Mutating an antibody Fv against a Geomonas thioesterase family protein

The target was a thioesterase family protein from Geomonas sp., possibly a single domain of it: LSVADMHNAGIIFPVVSIHINYRAPARLDDLLEVETTIVEVRNSAFVAGQRVIRKEDGKLLVEAKVTLACVGEGMKARRLPPELKDLLTSELPTTW

The starting Fv, numbered sequentially along each chain, was: VH: EVQLQESGPSLVKPSQTLSLTCSVTGDPNTRKEWSWIRKFPGNKLEYMGYIDYNGDTDYHPSLKSRISITRDTSKNQYYLQLNSVTTEDTATYYCARTSGDYWGQGTSVTVSS VL: DIVLTQSPATLSVTPGDSVSLSCRASQSVYFPLHWYQQKSHESPRLLIKYASTLESGIPSRFSGSGSGTDFTLSINSVETEDFGMYFCQQLFDPPYTFGGGTKLEIK

Structure prediction before any mutation:
Amino acid sequence: LSVADMHNAGIIFPVVSIHINYRAPARLDDLLEVETTIVEVRNSAFVAGQRVIRKEDGKLLVEAKVTLACVGEGMKARRLPPELKDLLTSELPTTW
Amino acid sequence: EVQLQESGPSLVKPSQTLSLTCSVTGDPNTRKEWSWIRKFPGNKLEYMGYIDYNGDTDYHPSLKSRISITRDTSKNQYYLQLNSVTTEDTATYYCARTSGDYWGQGTSVTVSS
Amino acid sequence: DIVLTQSPATLSVTPGDSVSLSCRASQSVYFPLHWYQQKSHESPRLLIKYASTLESGIPSRFSGSGSGTDFTLSINSVETEDFGMYFCQQLFDPPYTFGGGTKLEIK
Repeated sequence: LSVADMHNAGIIFPVVSIHINYRAPARLDDLLEVETTIVEVRNSAFVAGQRVIRKEDGKLLVEAKVTLACVGEGMKARRLPPELKDLLTSELPTTW
Repeated sequence: EVQLQESGPSLVKPSQTLSLTCSVTGDPNTRKEWSWIRKFPGNKLEYMGYIDYNGDTDYHPSLKSRISITRDTSKNQYYLQLNSVTTEDTATYYCARTSGDYWGQGTSVTVSS
Repeated sequence: DIVLTQSPATLSVTPGDSVSLSCRASQSVYFPLHWYQQKSHESPRLLIKYASTLESGIPSRFSGSGSGTDFTLSINSVETEDFGMYFCQQLFDPPYTFGGGTKLEIK
């Protein structure tokens, strides 16, 4: 199940909130890595955790929690499709 | 490989509670959503309900007053209880992953005095 | 509840014929519409998911089309192992209801 398939199903995933912490500045020419994990899965939404890490030394520069809602026609909340919900819950870590 | 197997009595008397177990093996991740479905004589399928990874349930409205789906995550087992059965509950009962890709073998249940 | 109406109830064909089975929803289900085959004494087998995506391991003679309210399962050149029951299921809005089925039988 792809993002394009979900759009064709009439569901989309708007970002409804972001909580972000800026831990340290990046420097010019730093090579950065963005790590994305699934932190929480709800009936009609999920939360992704994102971390921006400097590859050279592994320093955490930014961390965020992004909540995405599953919505359908008319921006009404919709239950996550079962196959997608199973994929998301399979990605949940034991710790964040 | 993921395998599902239903177990329970094949004969239940009217007014009693039907209790079935779904055992899931071969799935390395137990954070999945599981459903119960039944097939009546005459080849009609009825979706009964699901239980998700959080233990939250949703039931077909026609069964809501007498159905309960529960689980034991340590055993990777899922349970169906259907109270106050009648002969109209005679069916083959299946457990399945809600997304539809894995089904149990089915267990035949007859409700008769 | 979203009602799925399958037609015809029975379809009698000779192996080698190409056939189409219909599933019509009482309201739009967009494309989370799955098709299953069930042979005697077997469990349902997922053929098509999301109206048109062929499940892994399913022969390419099976295909699905449609969206919204009108869906079709097509079998190009029916083989003897294809006879049995065919069901549609919507996975758009709980309860995740099934259609009444189409029996595909040998003429």

Every structure and outcome described here was a model's prediction, and none was measured.

In round 1, with heavy K32R + light Y50I, predicted association with the target was weaker than for the starting baseline. Heavy Lys32 in CDR-H1 had rested against the target's Asp86, while light Tyr50 in CDR-L2 had touched Leu1 and hydrogen-bonded to Glu83. Isoleucine offers neither ring nor hydroxyl, but the variant could not be placed reliably, so the cause stayed uncertain.

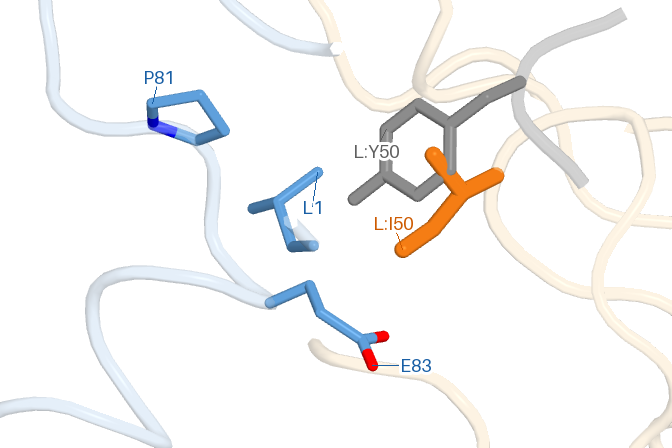
Light Y50I, with the old side chain gray, the new one orange, and the target's Leu1, Pro81 and Glu83 blue. The close-ups each come from a single predicted structure, whose polar contacts are dashed; a bond that most other predictions lack is treated as absent in the text.

Round 2 combined heavy Y50Q + light F31V + light Y50R + light Y96D, and the short version was likely worse binding. Heavy Tyr50 and light Tyr96 had both hydrogen-bonded to the target's Arg79, and light Phe31 had lain against Asp5 and Ala9. Removing four interface rings together may have cost too much packing, though no dependable structure emerged to show it.

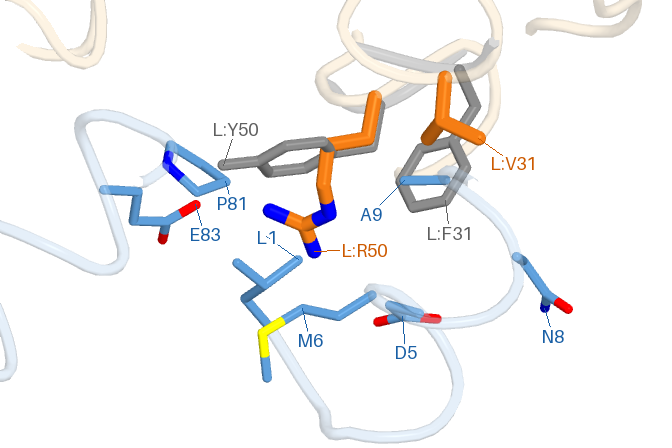
Light F31V + light Y50R laid onto the earlier design's pose, near the target's Leu1, Asp5, Ala9 and Glu83.

In round 3, light F31H probably left the binder holding the target about as tightly, and the baseline stayed. In CDR-L1, histidine traded phenylalanine's packing on the target's helical Asp5 and Ala9 for packing and hydrogen bonds at Asn8. Light Tyr50 also let go of Glu83, so gains and losses may have cancelled.

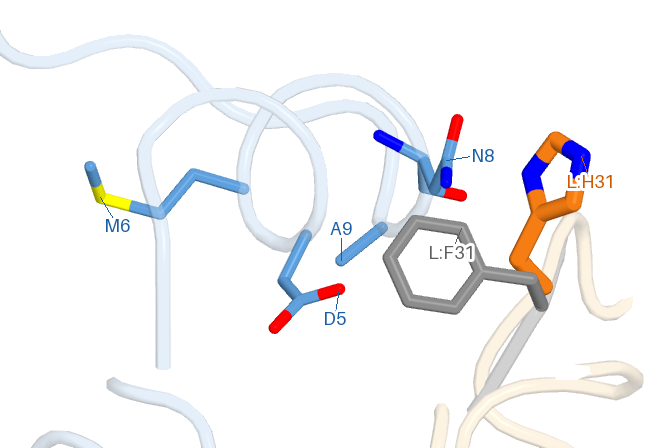
Light F31H beside the target's Asp5, Asn8 and Ala9.

Carrying heavy T98W + light K49H, the round 4 binder was predicted to bind worse than the baseline. Heavy Thr98 in CDR-H3 had sat against the target's Pro82, and light Lys49, a framework residue, had formed a salt bridge with Glu83. Tryptophan might crowd the proline, and mostly neutral histidine is a poor substitute for lysine's charge, but no trustworthy pose supported either idea.

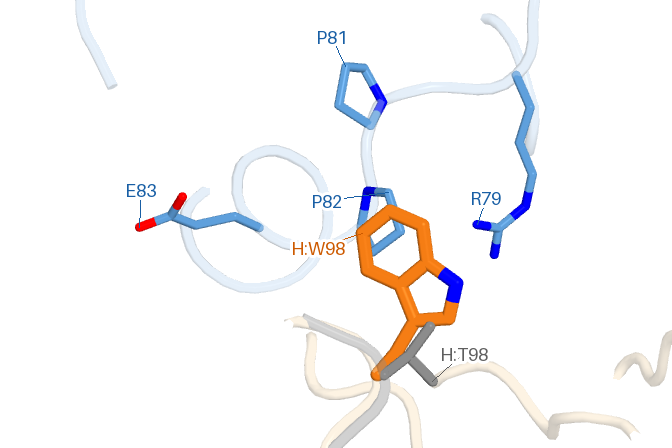
Heavy T98W laid onto the earlier design's pose, near the target's Arg79, Pro81, Pro82 and Glu83.

Round 5's mutant, light F31I + light P94Y, was computed to enhance affinity and became the baseline. Light Ile31 packed on the target's Asn8 and Ala9, whereas light Tyr94 in CDR-L3 gave up proline's contact with Arg79 and found no lasting partner. Heavy Tyr50 and heavy Asn54 gained hydrogen bonds to Asn43 and the Val41 backbone, respectively. The interface may have settled more favorably overall, but neither mutation could be credited alone.

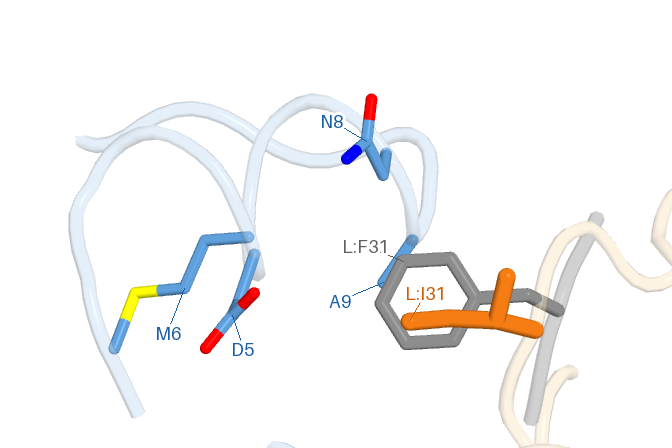
Light F31I beside the target's Asp5, Asn8 and Ala9.

For the round 6 variant, heavy Y50E + light Y30W, predicted affinity fell sharply. Heavy Tyr50 in CDR-H2 had hydrogen-bonded to the target's Asn43 and Arg79. Light Tyr30 had covered Asn8, Ala9 and Gly10 while hydrogen-bonding to Glu73. Glutamate could in principle pair with arginine, but it lacks a ring for packing, and tryptophan lacks the hydroxyl. The variant's placement was too uncertain to test these explanations.

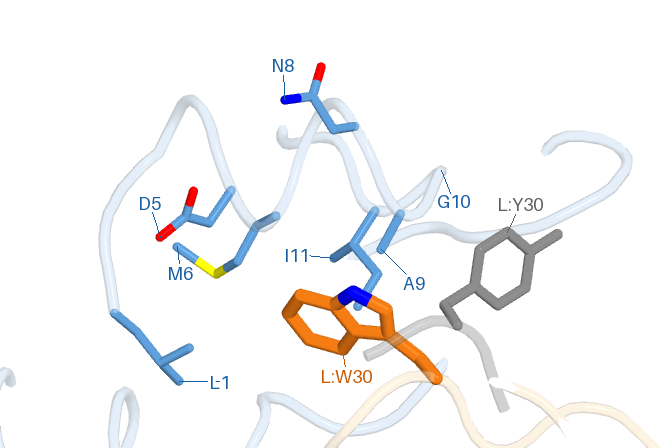
Light Y30W near the target's Asn8, Ala9 and Gly10.

In round 7, with heavy E33W + light Y30H + light I31W + light Y50N, modelled association was less favorable than the baseline's. Heavy Trp33 packed on the target's Pro82 and Lys85 but forfeited glutamate's salt bridges to Arg79 and Lys85. Light His30 kept only Ala9, light Trp31 shifted toward Leu1, Asp5, Met6 and Pro81, and light Asn50 exchanged Leu1 packing for a hydrogen bond to Glu83. The added bulk perhaps failed to repay the lost polar contacts.

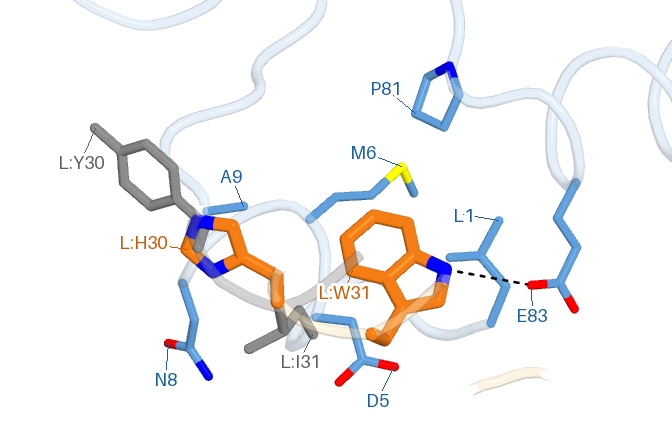
Light I31W + light Y30H near the target's Leu1, Asp5, Met6, Ala9 and Pro81.

The short version for light P32D in round 8 was likely no change, and it was set aside. Proline had touched the target's Ala9, while aspartate formed a salt bridge with Arg78. Heavy-chain contacts with Arg79, Lys85 and Ser90 thinned, possibly offsetting the new charge pair.

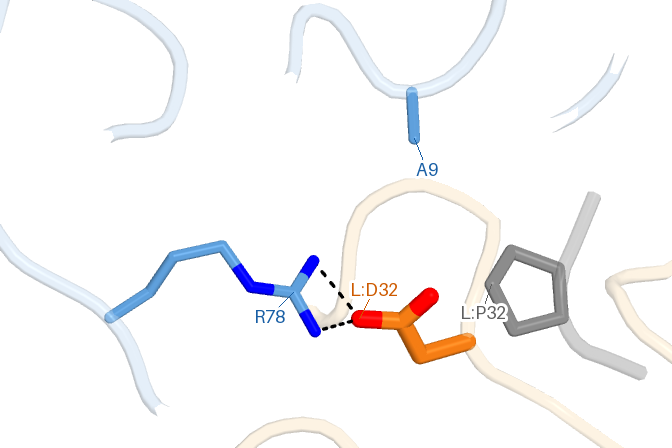
Light P32D with the target's Ala9 and Arg78.

In round 9, heavy D52W + heavy Y53M + light F92Q + light D93Y probably left the binder holding the target far less tightly. Heavy Asp52 and light Asp93 had paired with the target's Lys85 and Arg78, respectively. Heavy Tyr53 had packed against Val41, Thr89 and Leu92, and light Phe92 against Arg78. Losing charge pairs and rings in both chains was a plausible cause, although no reliable complex was obtained.

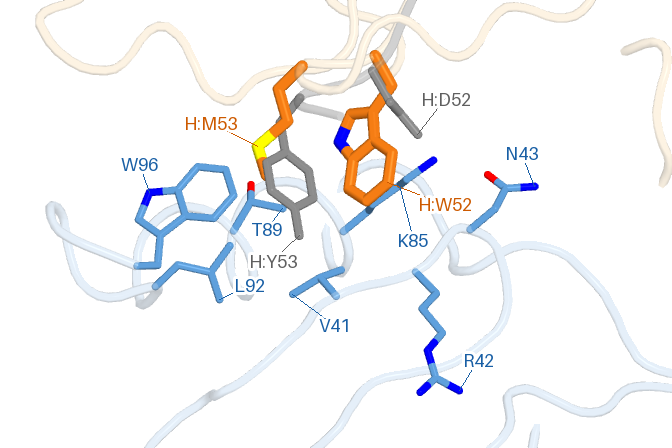
Heavy D52W + heavy Y53M near the target's Val41, Lys85, Thr89 and Leu92.

Carrying heavy R31H + light P32R, the round 10 binder was expected to bind worse than the baseline. Heavy His31 stayed against the target's Thr89 and Leu92 but lost arginine's hydrogen bonds to the Leu92 and Pro93 backbone, perhaps for lack of reach. Light Arg32 added contacts with Pro81 and the Arg79 backbone, yet brought positive charge near Arg78. Either change could have been responsible.

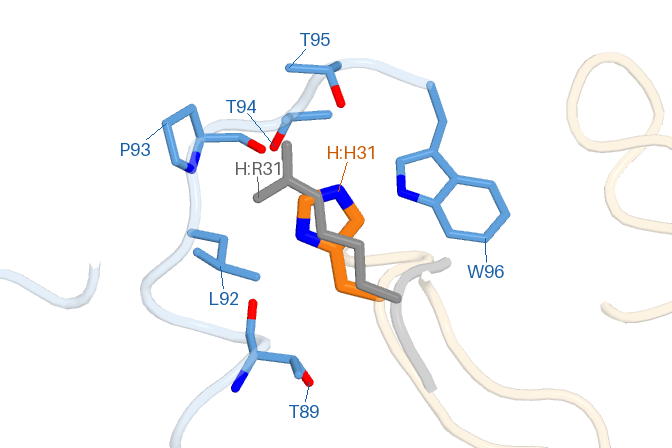
Heavy R31H beside the target's Thr89, Leu92 and Pro93.

Round 11's mutant, heavy N54M, was predicted to reduce affinity. Asparagine in CDR-H2 had hydrogen-bonded to the backbone of the target's strand residue Val41, which methionine only grazed. Heavy Asn29 also lost its bond to Ser90. An exposed backbone group evidently suited a polar partner better than a hydrophobic one.

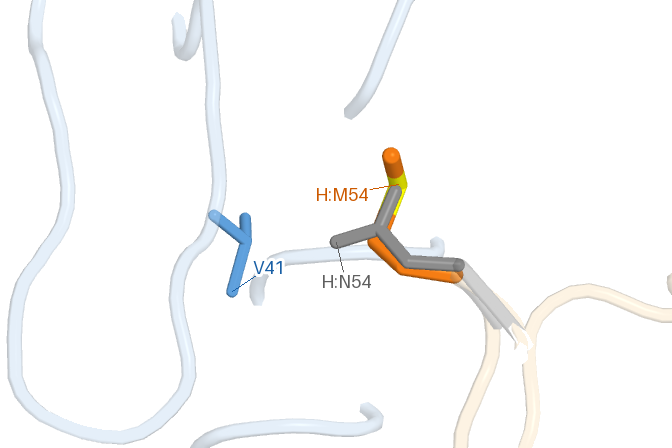
Heavy N54M beside the target's Val41.

For heavy R31K in round 12, predicted affinity rose, giving a new baseline. Lysine kept the backbone hydrogen bond to the target's Thr89, packed on Leu92 and Trp96, and bonded to the backbone of Pro93 and Thr95. Heavy Asn29 gained contacts with Thr89, Leu92 and Thr94. Long like arginine but slimmer at the tip, lysine seemed to let CDR-H1 engage more of the target's terminal loop.

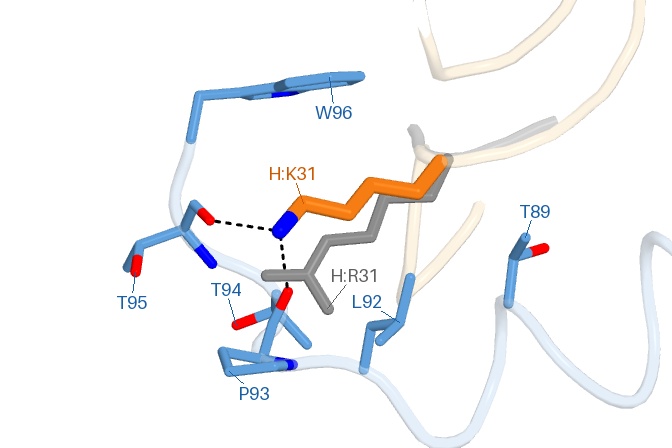
Heavy R31K along the target's Thr89, Leu92, Pro93, Thr95 and Trp96.

In round 13, with heavy D52F, computed association was on par with the baseline, which was retained. Phenylalanine replaced the salt bridge to the target's Lys85 with packing on Val41, Arg42, Lys85 and Thr89. Meanwhile, heavy Asp58 took over from heavy Glu33 in pairing with Arg79. Broader packing apparently made up for the missing charge.

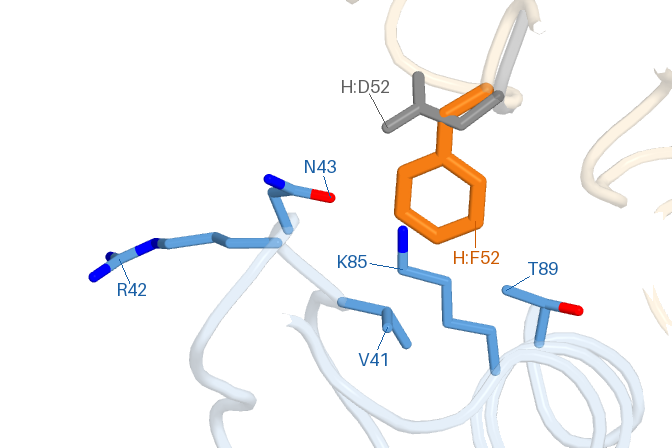
Heavy D52F among the target's Val41, Arg42, Lys85 and Thr89.

The short version for light I31L in round 14 was likely worse binding. Leucine touched the target's Asn8 and gained a backbone hydrogen bond there, but lost Ala9. Heavy Glu33 and light Tyr96 also lost their bonds to Arg79, despite gains elsewhere. Since the two side chains are isomers, isoleucine's shape probably fitted this helix better.

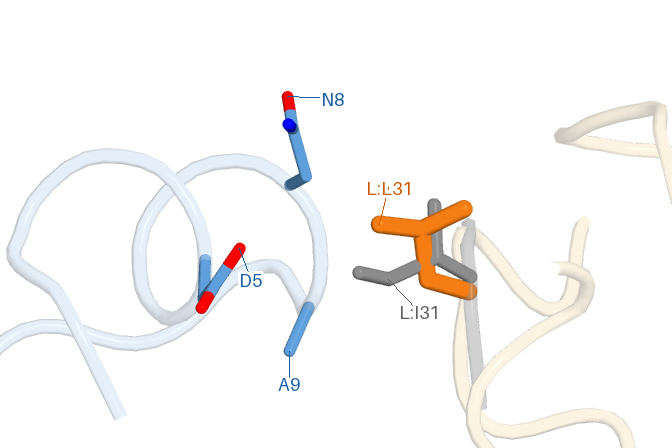
Light I31L beside the target's Asp5, Asn8 and Ala9.

In round 15, light P32D + light Y50F + light F92Y + light Y94P probably left the binder holding the target more tightly, and all were kept. Light Asp32 again paired with the target's Arg78, and light Tyr92 packed on that arginine as phenylalanine had. Light Phe50 extended its packing from Leu1 and Glu83 to Asp5 and Pro81, while restored light Pro94 regained Arg79. Light Thr53 also gained a hydrogen bond to Asp5. Light P32D had been neutral alone on an earlier baseline, so the gain may have needed its companions, but their shares were unresolved.

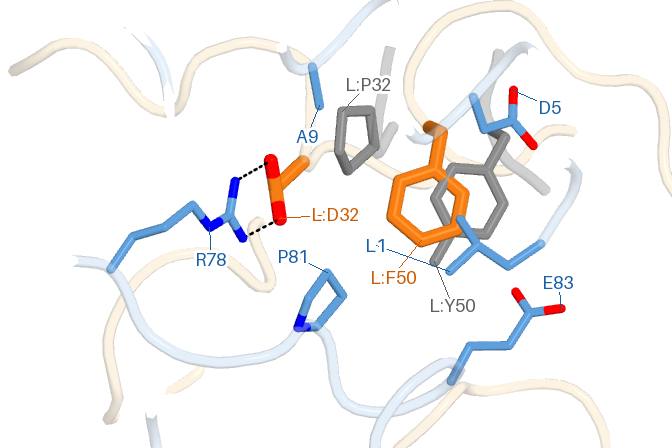
Light Y50F + light P32D near the target's Leu1, Asp5, Arg78, Pro81 and Glu83.

That design was the best overall, with a confidently modelled interface and far better predicted binding than the start. It carried heavy R31K + light F31I + light P32D + light Y50F + light F92Y: VH: EVQLQESGPSLVKPSQTLSLTCSVTGDPNTKKEWSWIRKFPGNKLEYMGYIDYNGDTDYHPSLKSRISITRDTSKNQYYLQLNSVTTEDTATYYCARTSGDYWGQGTSVTVSS VL: DIVLTQSPATLSVTPGDSVSLSCRASQSVYIDLHWYQQKSHESPRLLIKFASTLESGIPSRFSGSGSGTDFTLSINSVETEDFGMYFCQQLYDPPYTFGGGTKLEIK

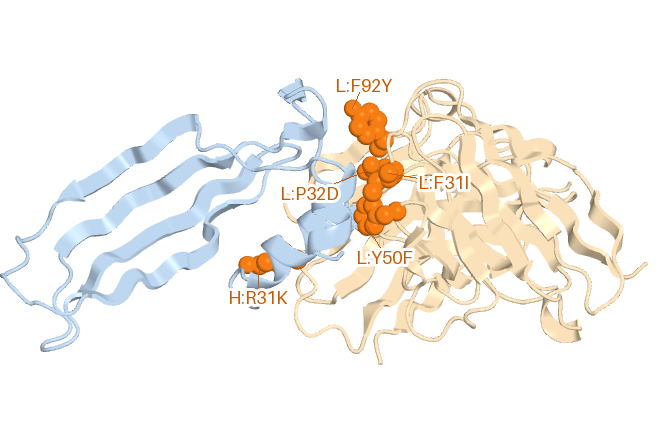
The final complex, with the target pale blue, the binder pale orange and side chains differing from the start as orange spheres.

On the heavy chain, the predictions favored hydrogen-bond donors facing the target's exposed backbone. Lysine at heavy 31, along the Thr89 to Trp96 stretch, was the only gain traced to a single mutation, and it worked alongside heavy Asn29. Asparagine was preferred to methionine at heavy 54, near Val41. The best design also kept heavy Tyr53 against Val41 and Leu92, heavy Tyr50 at Arg79, heavy Glu33 paired with Lys85, and small heavy Thr98 against Pro82. Heavy 52 accepted either aspartate or phenylalanine.

On the light chain, the predictions favored isoleucine over leucine at light 31, against the target's Asn8 and Ala9. The best combination placed rings at light 30, 50 and 92, against Glu73, the Leu1 and Pro81 patch, and Arg78, respectively. It also matched charges, with light Asp32 facing Arg78 and light Lys49 facing Glu83. They disfavored combinations that stripped several rings or charge pairs, introduced tryptophan, or put arginine at light 32, although those mutations were never tested singly. A new salt bridge or wider packing was not enough by itself when contacts slipped elsewhere.